Scientist: The target is a bacterial protein containing a ParE-like toxin domain, from a type II toxin-antitoxin system.

Target sequence: MKIFQMMRFKNYAKKLPRHFQQVVLDAVEDIMANPDAGELKKGDLAGFRVHKFTMGRQLILMAYKVENDSLVLYQAGPHENFYKNLKRYLKEIGG

Starting nanobody: EVQLVESGGGVVQPGGSLRLSCVASRIPFFLSQMAWYRQTPGNQRDWLATIDLVGSTNYADSVKGRFTVSRDNAKNTVYLQMNSLRPEDTALYYCRDETDDYWGQGTLVTVSS

A model of the two together, with the target as the first chain:
């Protein structure tokens, strides 16, 4: 399975302290092992799945799609405002 | 400025081994898919091996079983362990950041008696 990264995901991940960078990589590996386990979204977010994991003491969400045997990573961040931020991002890149 | 710097090339006898290194600077290396290519004079660069951000590897048939790609994110370094070298492995070897499309300058490997 090939992995693609949208810019918002990359910008979030690259700003993390090194030990949290590994937590994000572990989460990506978990998604690759079971891509269908993330919560499938509907409505404005149709086609997205969301994987949840803990980083430090905080719950982090990761939004992704699986398309043609490829994993596309869109956004990671805390649960607060996650979906609002994701919908805004999708409008920005969709034009 | 992004830099990928290969090292470890040299002259080795057939059947010998070499380990190439590629040190990356000014990229978010832990997010990068990294690859090794090689080039002989007058030819295009040939893909050899890829290692993705979670450590999954893939190899060209011509090197499968002889070459091993690995990474050390703490050192921003990708490696190519080359075993059972043959004269046809003589080439200029490049590392590439496939995520952001950067190339190194290359390191020369010569397999010769």
């Amino acid at each position: 399975m090939k992995i693609f990264q949208m810019m918002r995901f990359k910008n979030y991940a690259k700003k993390l302290p090194r030990h949290f960078q590994q937590v994000v990589l572990d989460a990506v590996e978990d998604i690759m092992a079971n891509p269908d386990a993330g919560e499938l979204k509907k409505g404005d977010l149709a086609g997205f799945r969301v994987h949840k994991f803990t980083m430090g003491r905080q719950l982090i969400l990761m939004a992704y799609k699986v398309e043609n045997d490829s994993l596309v990573l869109y956004q990671a961040g805390p649960h607060e405002n996650f979906y609002k931020n994701l919908k805004r991002y999708l409008k920005e890149i969709g034009g | 400025e992004v830099q990928l710097v290969e090292s470890g090339g040299g002259v080795v006898q057939p059947g010998g081994s070499l380990r190439l290194s590629c040190v990356a600077s000014r990229i978010p290396f832990f997010l990068s898919q990294m690859a090794w290519y090689r080039q002989t004079p007058g030819n295009q660069r040939d893909w050899l091996a890829t290692i993705d951000l979670v450590g999954s590897t893939n190899y060209a048939d011509s090197v499968k079983g002889r070459f091993t790609v690995s990474r050390d994110n703490a050192k921003n370094t990708v490696y190519l362990q080359m075993n059972s070298l043959r004269p046809e492995d003589t080439a200029l070897y490049y590392c590439r950041d496939e995520t952001d499309d950067y190339w190194g300058q290359g390191t020369l490997v010569t397999v010769s008696s």

Colleague: All structures and binding effects here are computed predictions, not experimental findings.

Scientist: Numbering the nanobody sequentially, what do F30Y in CDR1 and L53F in CDR2 do?

Colleague: Predicted affinity falls sharply. The binder's Phe30 starts out against the target's Ala13, Lys14, Gln21 and Leu25, and its Leu53 against target Ile3 and Leu25. With a hydroxyl added to one and a ring at the other, no reliable binding mode emerges. Crowding is possible, but either substitution could be responsible.

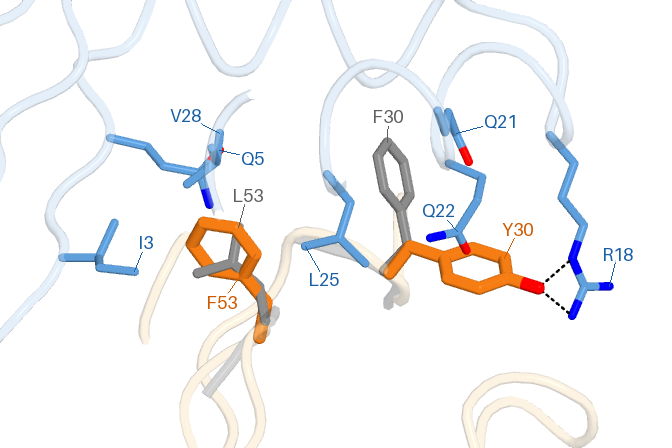
F30Y and L53F near target Ile3, Gln21 and Leu25, with old side chains gray, new ones orange and target residues blue. Here and below, any dashes link polar atoms that lie close in one sampled model; the discussion ignores those that don't recur across predictions.

Scientist: What about L31T in CDR1 with D100N in CDR3?

Colleague: That design comes out far behind in the prediction. The binder's Leu31 rests on target Gln5, Lys10 and Ala13, with a backbone hydrogen bond to Gln5, while Asp100 forms a salt bridge with Lys10. Threonine offers less hydrophobic surface and asparagine has no charge, which may be why the model cannot place the binder with confidence.

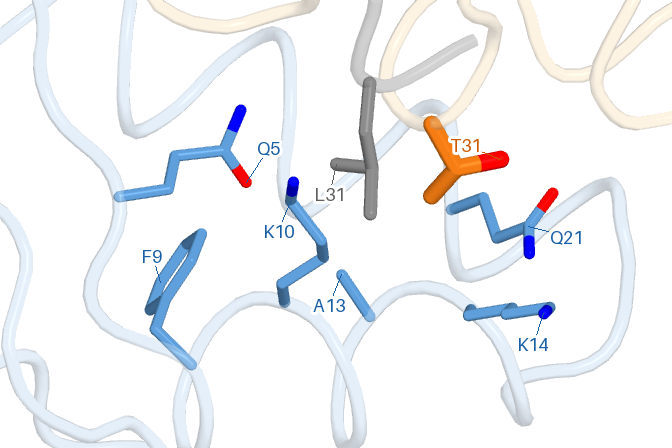
L31T with target Gln5, Lys10 and Ala13.

Scientist: And D52N with L53P, both in CDR2?

Colleague: They are predicted to destabilize the complex severely. The binder's Asp52 only grazes target Ile3 and Met32, and proline shortens the reach that Leu53 has toward Ile3 and Leu25. The loop's shape might suffer, but there is no trustworthy structure to check.

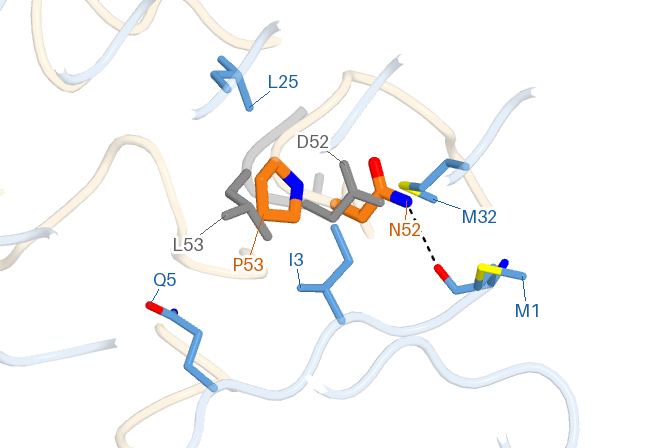
D52N and L53P with target Ile3, Leu25 and Met32.

Scientist: Suppose L53P is paired with F30I instead.

Colleague: Predicted affinity is about unchanged. The binder's Ile30 lies against target Arg18 and Leu25, and Pro53 only brushes Ile3 and Leu25. Binder Leu31 trades target Lys10 for Gln21 and Val24, Pro28 gains Lys14, and Val54 loses Val28. Gains and losses may cancel. Since proline is tolerated here, it cannot by itself explain the previous result. The starting design remains the best so far.

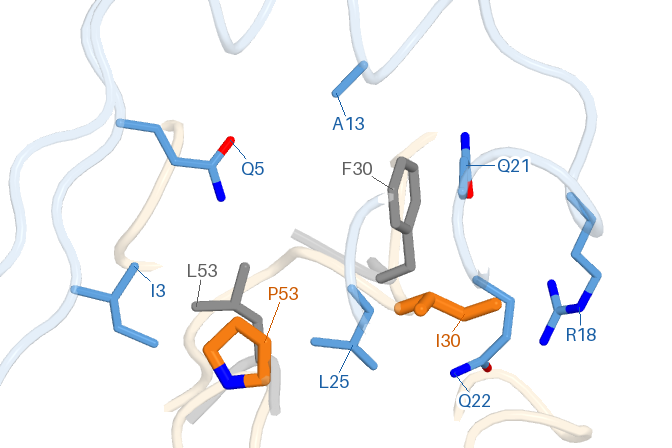
F30I and L53P with target Ile3, Arg18 and Leu25.

Scientist: How do F30D and D100R fare?

Colleague: They come out well behind in the prediction, with no dependable docking. Aspartate puts a charge where the binder's ring covers target Ala13 and Leu25, and arginine removes the salt bridge to target Lys10. Either could be costly.

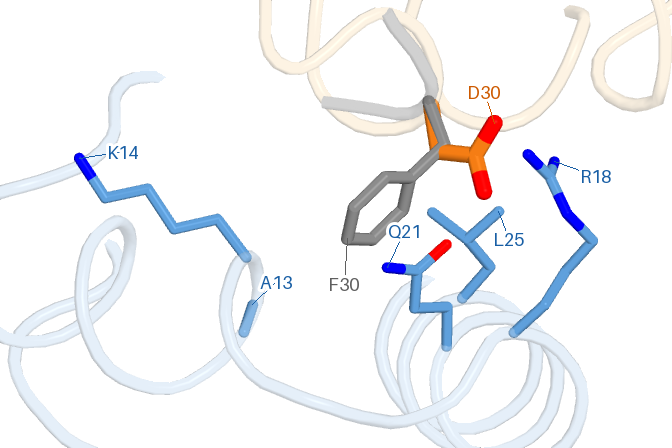
F30D, overlaid on the earlier pose, with target Ala13, Gln21 and Leu25.

Scientist: What happens with F30Q and Q33T, both in CDR1?

Colleague: Predicted affinity rises greatly, making this the best design so far. The binder's Gln30 hydrogen-bonds to the backbone of target Arg18, which phenylalanine's side chain cannot do, and lies along Gln21 and Gln22. Binder Leu31 again moves from target Lys10 to Gln21 and Val24, Pro28 gains Lys14, and Val54 loses Val28. That shift also comes with Ile30, without a net gain, so the new bond may matter. Binder position 33 has no lasting target contact before or after, though an indirect effect remains possible.

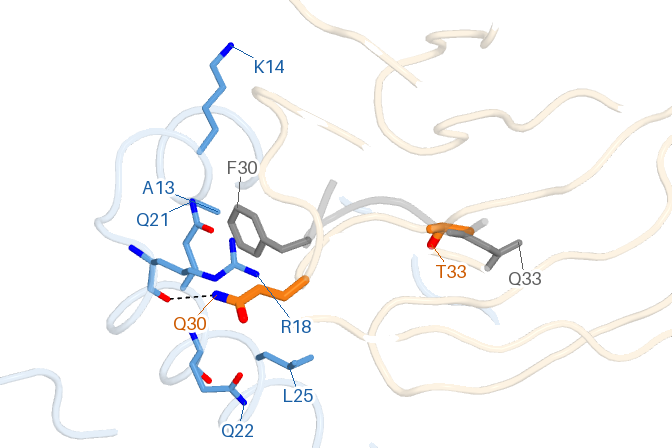
F30Q and Q33T with target Arg18, Gln21 and Gln22.

Scientist: Keeping those, what do N58T in CDR2 and D100R do?

Colleague: They are predicted to stabilize the complex, and both carry forward in the best design so far. The binder's Arg100 gives up the salt bridge, but lies along target Lys10 and hydrogen-bonds to its backbone. Binder Pro28 adds target Ala13 and Gln21, and Gln30 adds a backbone bond to Gln21. Position 58 stays clear of the target. The credit cannot be divided, but an acid opposite Lys10 is evidently dispensable.

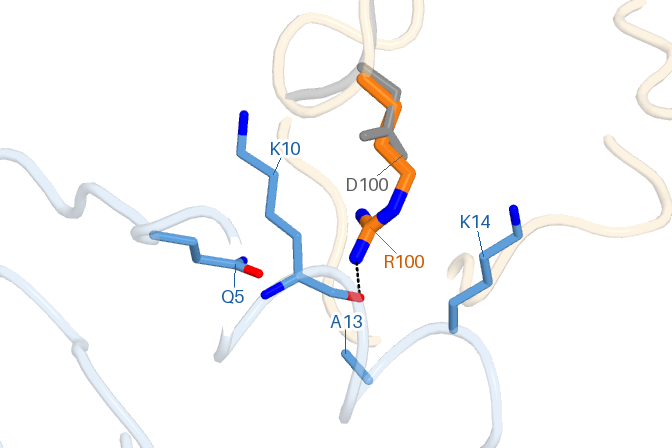
D100R with target Lys10, Ala13 and Lys14.

Scientist: From there, what about L31V with T99S in CDR3?

Colleague: Predicted affinity drops steeply, and the binder's placement becomes uncertain. Its Leu31 sits among target Ala13, Gln21, Val24 and Leu25, while Thr99 rests on Lys10 and makes a backbone hydrogen bond to it. Each substitution removes a carbon, so both sites may be underfilled.

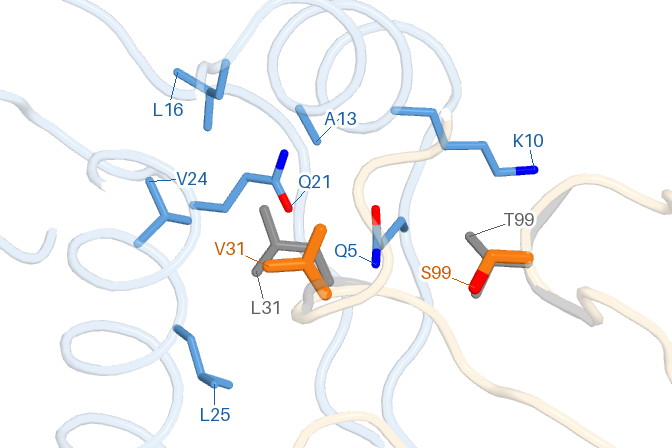
L31V and T99S, overlaid on the earlier pose, with target Lys10, Ala13 and Val24.

Scientist: And L31K with T99F at the same positions?

Colleague: The prediction puts that design far behind too, without a credible complex. Lysine would bring a charge into the largely hydrophobic patch around target Val24 and Leu25. Phenylalanine is much bulkier than the threonine beside target Lys10. Both are plausible liabilities.

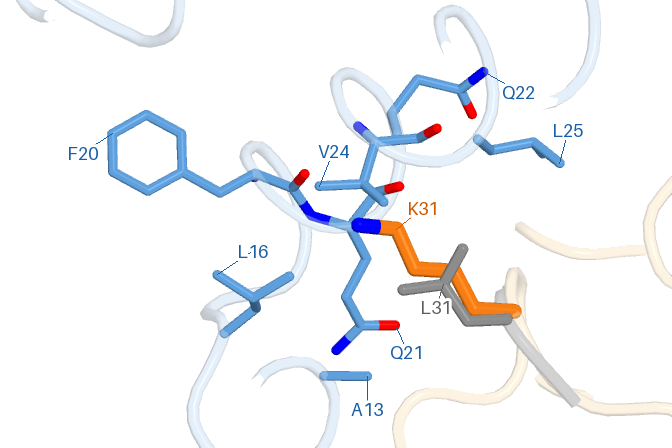
L31K, overlaid on the earlier pose, with target Ala13, Val24 and Leu25.

Scientist: What do T99V and R100K do?

Colleague: They are predicted to destabilize the complex greatly, and no convincing arrangement remains. Both binder positions face target Lys10. Valine keeps threonine's shape without its hydroxyl, and lysine keeps arginine's charge without its broad hydrogen-bonding group. Losing that group could matter, but Thr99 bonds through its backbone, so the contacts reveal no role for its hydroxyl.

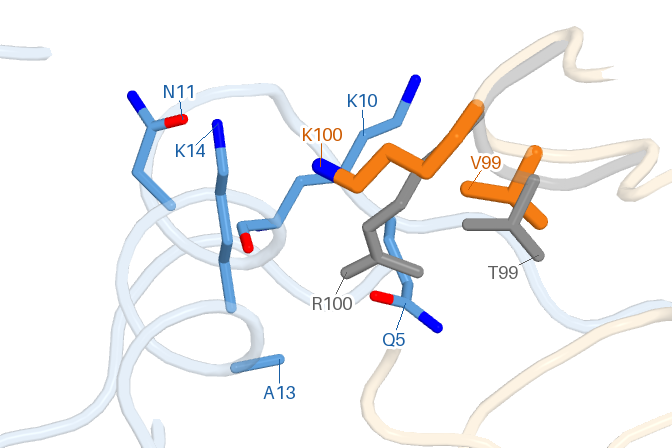
T99V and R100K, overlaid on the earlier pose, with target Lys10 and Lys14.

Scientist: How about P28L in CDR1 with T99I?

Colleague: Predicted affinity falls a long way, and the binder docks differently. Its Pro28 touches target Ala13, Lys14 and Gln21, whereas Leu28 lands on Leu25, Val28, Glu29 and Met32. Binder Ile99 leaves target Lys10 for Gln21, Gln22 and Leu25, with a backbone bond to Gln22. These contacts replace the original arrangement and apparently do not make up for it.

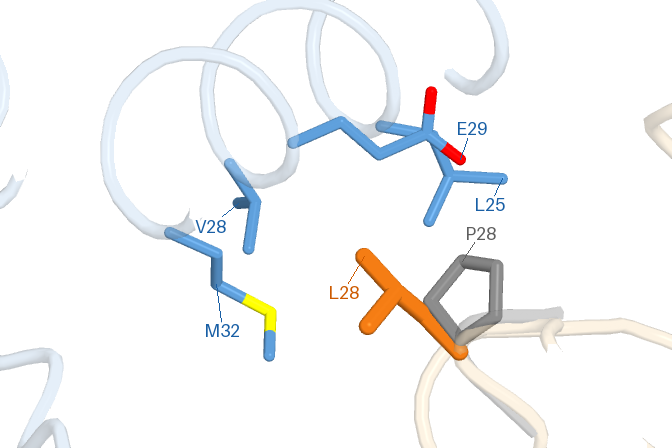
P28L, with the old binder overlaid on the new pose, beside target Leu25, Val28, Glu29 and Met32.

Scientist: What is the effect of L31F and D52S?

Colleague: They come out far behind in the prediction, with the binding geometry unresolved. A ring may fit poorly where the binder's Leu31 meets target Ala13 and Val24. Binder Asp52 only skims target Met1 and Ile3, so any cost of serine may be indirect.

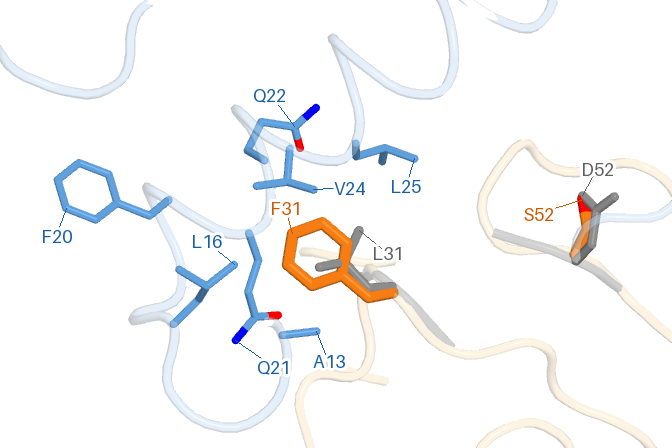
L31F and D52S, overlaid on the earlier pose, with target Ala13, Val24 and Leu25.

Scientist: And Q30F with D52N?

Colleague: A large fall in predicted affinity, with no settled binding mode. Restoring phenylalanine removes the binder's side-chain bond to the backbone of target Arg18. Yet the starting design docks with Phe30, and each design that alters Asp52 loses its pose, so that aspartate may matter more than its light contacts suggest.

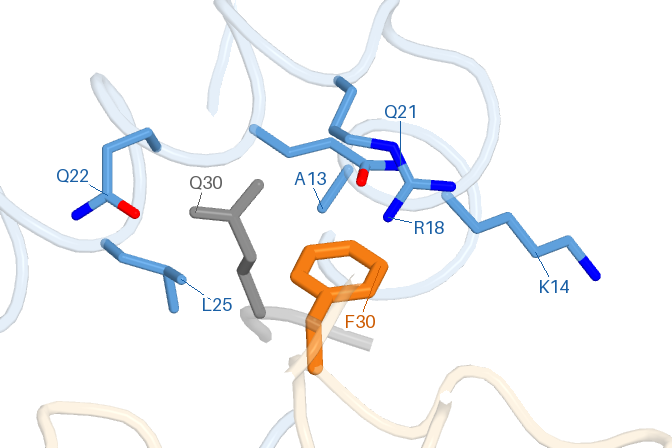
Q30F with target Arg18, Gln21 and Gln22.

Scientist: What about Q30P and R100Y?

Colleague: This design comes out ahead in the prediction and becomes the best design so far. The binder's Tyr100 keeps the bond to the backbone of target Lys10 and lies against both Lys10 and Lys14. A neutral ring may suit the hydrocarbon stems of those lysines without repelling their charges. Binder Pro30 rests on target Arg18 but loses glutamine's hydrogen bonds, so those are not essential, and Pro28 loses Ala13 and Gln21. Proline might compensate by stiffening CDR1, though neither substitution is seen alone.

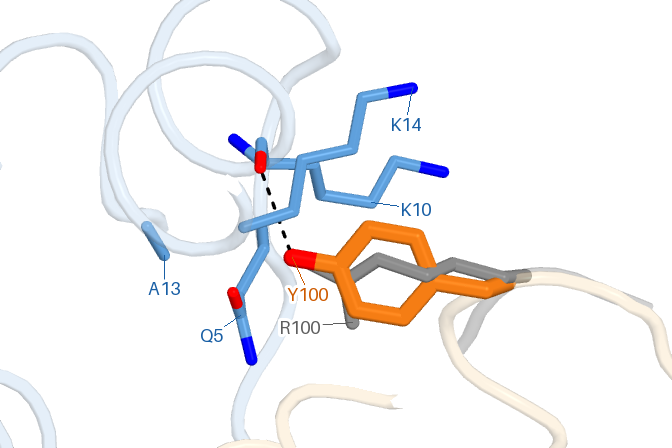
R100Y with target Lys10, Ala13 and Lys14.

Scientist: With those retained, how do L31F and L53M fare?

Colleague: They are predicted to destabilize the complex substantially. The binder's Phe31 keeps the backbone bond to target Gln5 and reaches Phe9 and Leu16, but loses Leu25. Met53 touches target Ile3, Leu25 and Val28, just as leucine does. Binder Pro30 loses target Arg18, while Ala74 gains a backbone bond to it and Pro28 regains Ala13. The ring may displace CDR1, though the contacts do not explain so large a loss.

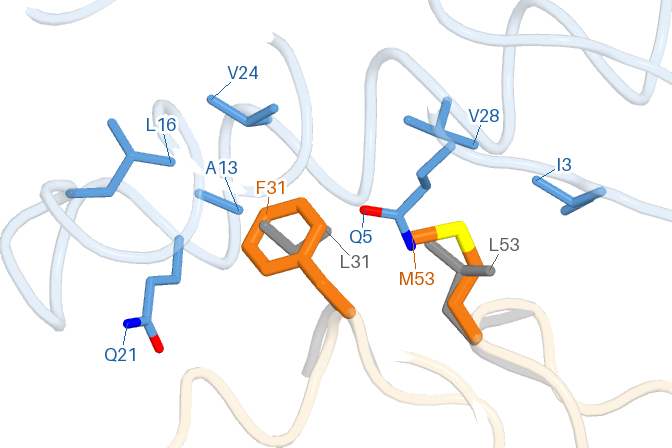
L31F and L53M with target Ile3, Leu16, Val24 and Val28.

Scientist: What do F29Y in CDR1 and Y100K do?

Colleague: Predicted affinity plunges, and no pose can be trusted. The binder's Phe29 hardly reaches target Gln21, so the added hydroxyl might act on the loop itself. Lys100 removes the ring lying against target Lys10 and Lys14. Positive charge alone is an incomplete explanation, because arginine is accepted there.

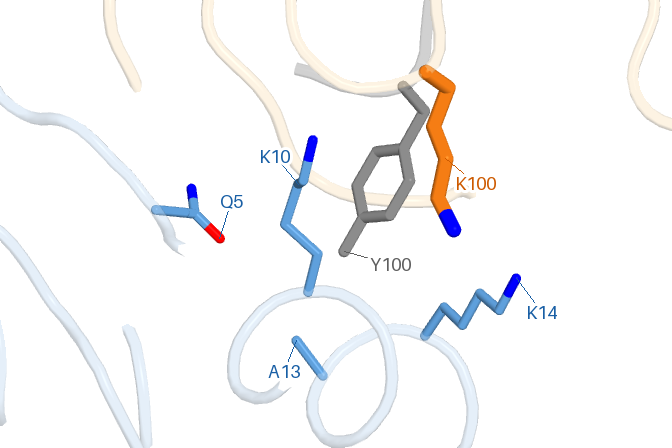
Y100K, overlaid on the earlier pose, with target Lys10 and Lys14.

Scientist: And L53F with Y100F?

Colleague: The pair comes out far behind in the prediction. The binder's Phe100 still lies on target Lys10 and Lys14, but without the hydroxyl it loses the bond to Lys10's backbone. Phe53 keeps leucine's partners and adds target Gln5. Binder Pro28 shifts from target Lys14 to Ala13 and Gln21, and Pro30 gains Gln21. The missing bond or the bulk at 53 could outweigh the added contacts.

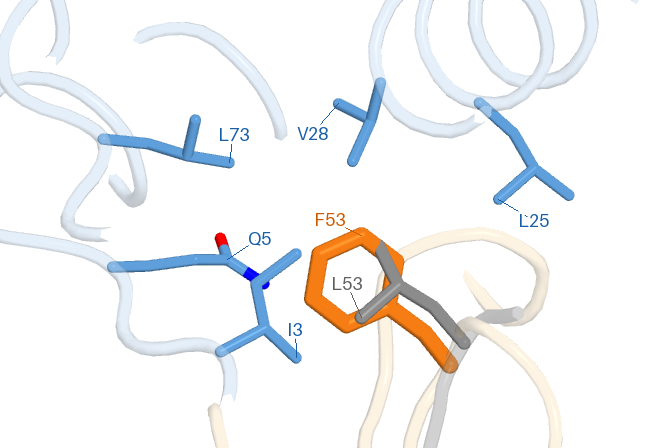
L53F with target Ile3, Gln5, Leu25 and Val28.

Scientist: What about L53I and V54T in CDR2?

Colleague: Predicted affinity holds roughly level, so the best design so far stands. The binder's Ile53 covers target Ile3, Leu25 and Val28 as leucine does. Thr54 keeps target Glu29 but loses valine's contacts with Ile3 and Met32, which suggests some latitude at this edge.

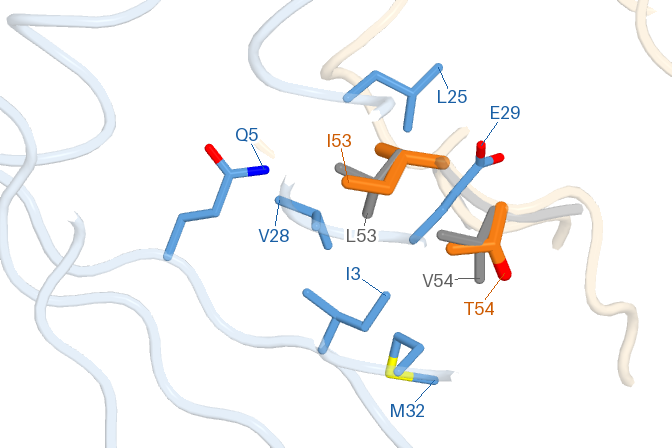
L53I and V54T with target Ile3, Val28, Glu29 and Met32.

Scientist: How do P30S and L31I turn out?

Colleague: They are predicted to destabilize the complex markedly. The binder's Ser30 leaves target Arg18 and only brushes Gln21 and Leu25. Ile31 keeps the backbone bond to target Gln5 and touches Ala13 and Gln21, but loses Val24 and Leu25. Isoleucine branches closer to the backbone than leucine, which may limit its reach, and serine may loosen the loop.

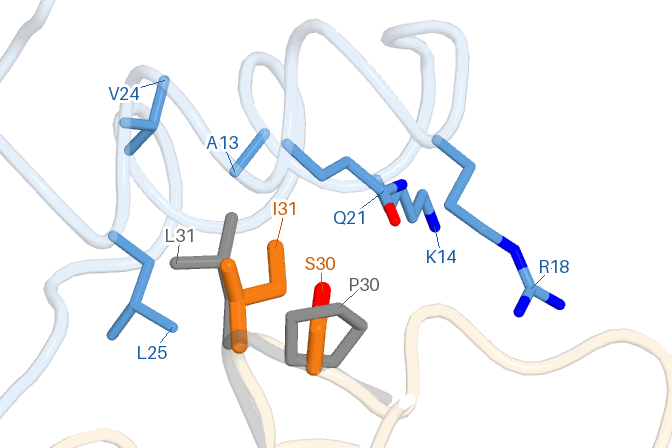
P30S and L31I with target Arg18, Gln21, Val24 and Leu25.

Scientist: Which design is best overall?

Colleague: The one from the Q30P and R100Y step, which differs from the start by F30P, Q33T, N58T and D100Y. It comes out far ahead of the start in the prediction, with a confidently modelled interface.

Its sequence is: EVQLVESGGGVVQPGGSLRLSCVASRIPFPLSTMAWYRQTPGNQRDWLATIDLVGSTTYADSVKGRFTVSRDNAKNTVYLQMNSLRPEDTALYYCRDETYDYWGQGTLVTVSS

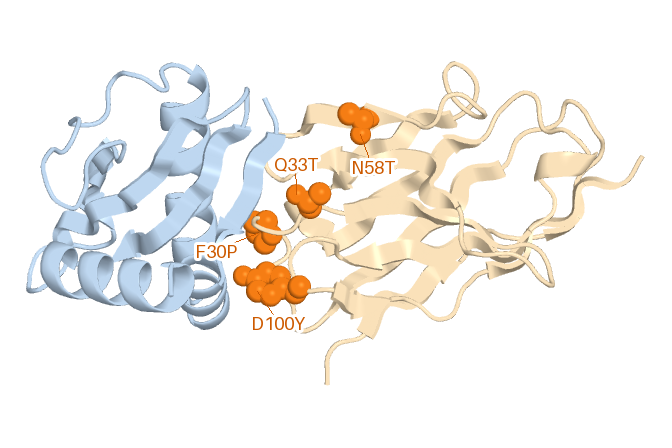
The final complex, with the target pale blue, the binder pale orange and the side chains that differ from the start as orange spheres.

Scientist: So what does this target want from a binder?

Colleague: The predictions favor hydrophobic side chains of the right shape on its helical face, with hydrogen bonds involving backbone around them. Binder Leu31 is central, covering target Ala13, Gln21, Val24 and Leu25 and bonding to Gln5. Binder position 53 suits leucine or isoleucine against target Ile3, Leu25 and Val28, while 54 accepts valine or threonine.

Near target Arg18, they favor proline or glutamine at binder position 30, and the framework's Asn73 and Asn76 hydrogen-bond to that arginine in the final design. Binder Pro28 rests on target Lys14, and Thr99 on Lys10. At binder position 100, the favored side chains lie along target Lys10 and bond to its backbone, as arginine does and as tyrosine does in the best design.

The predictions disfavor designs that replace binder Leu31, Asp52 or Thr99, or that put phenylalanine at 53 or lysine at 100. Because substitutions always come in pairs, each of those cautions is an inference.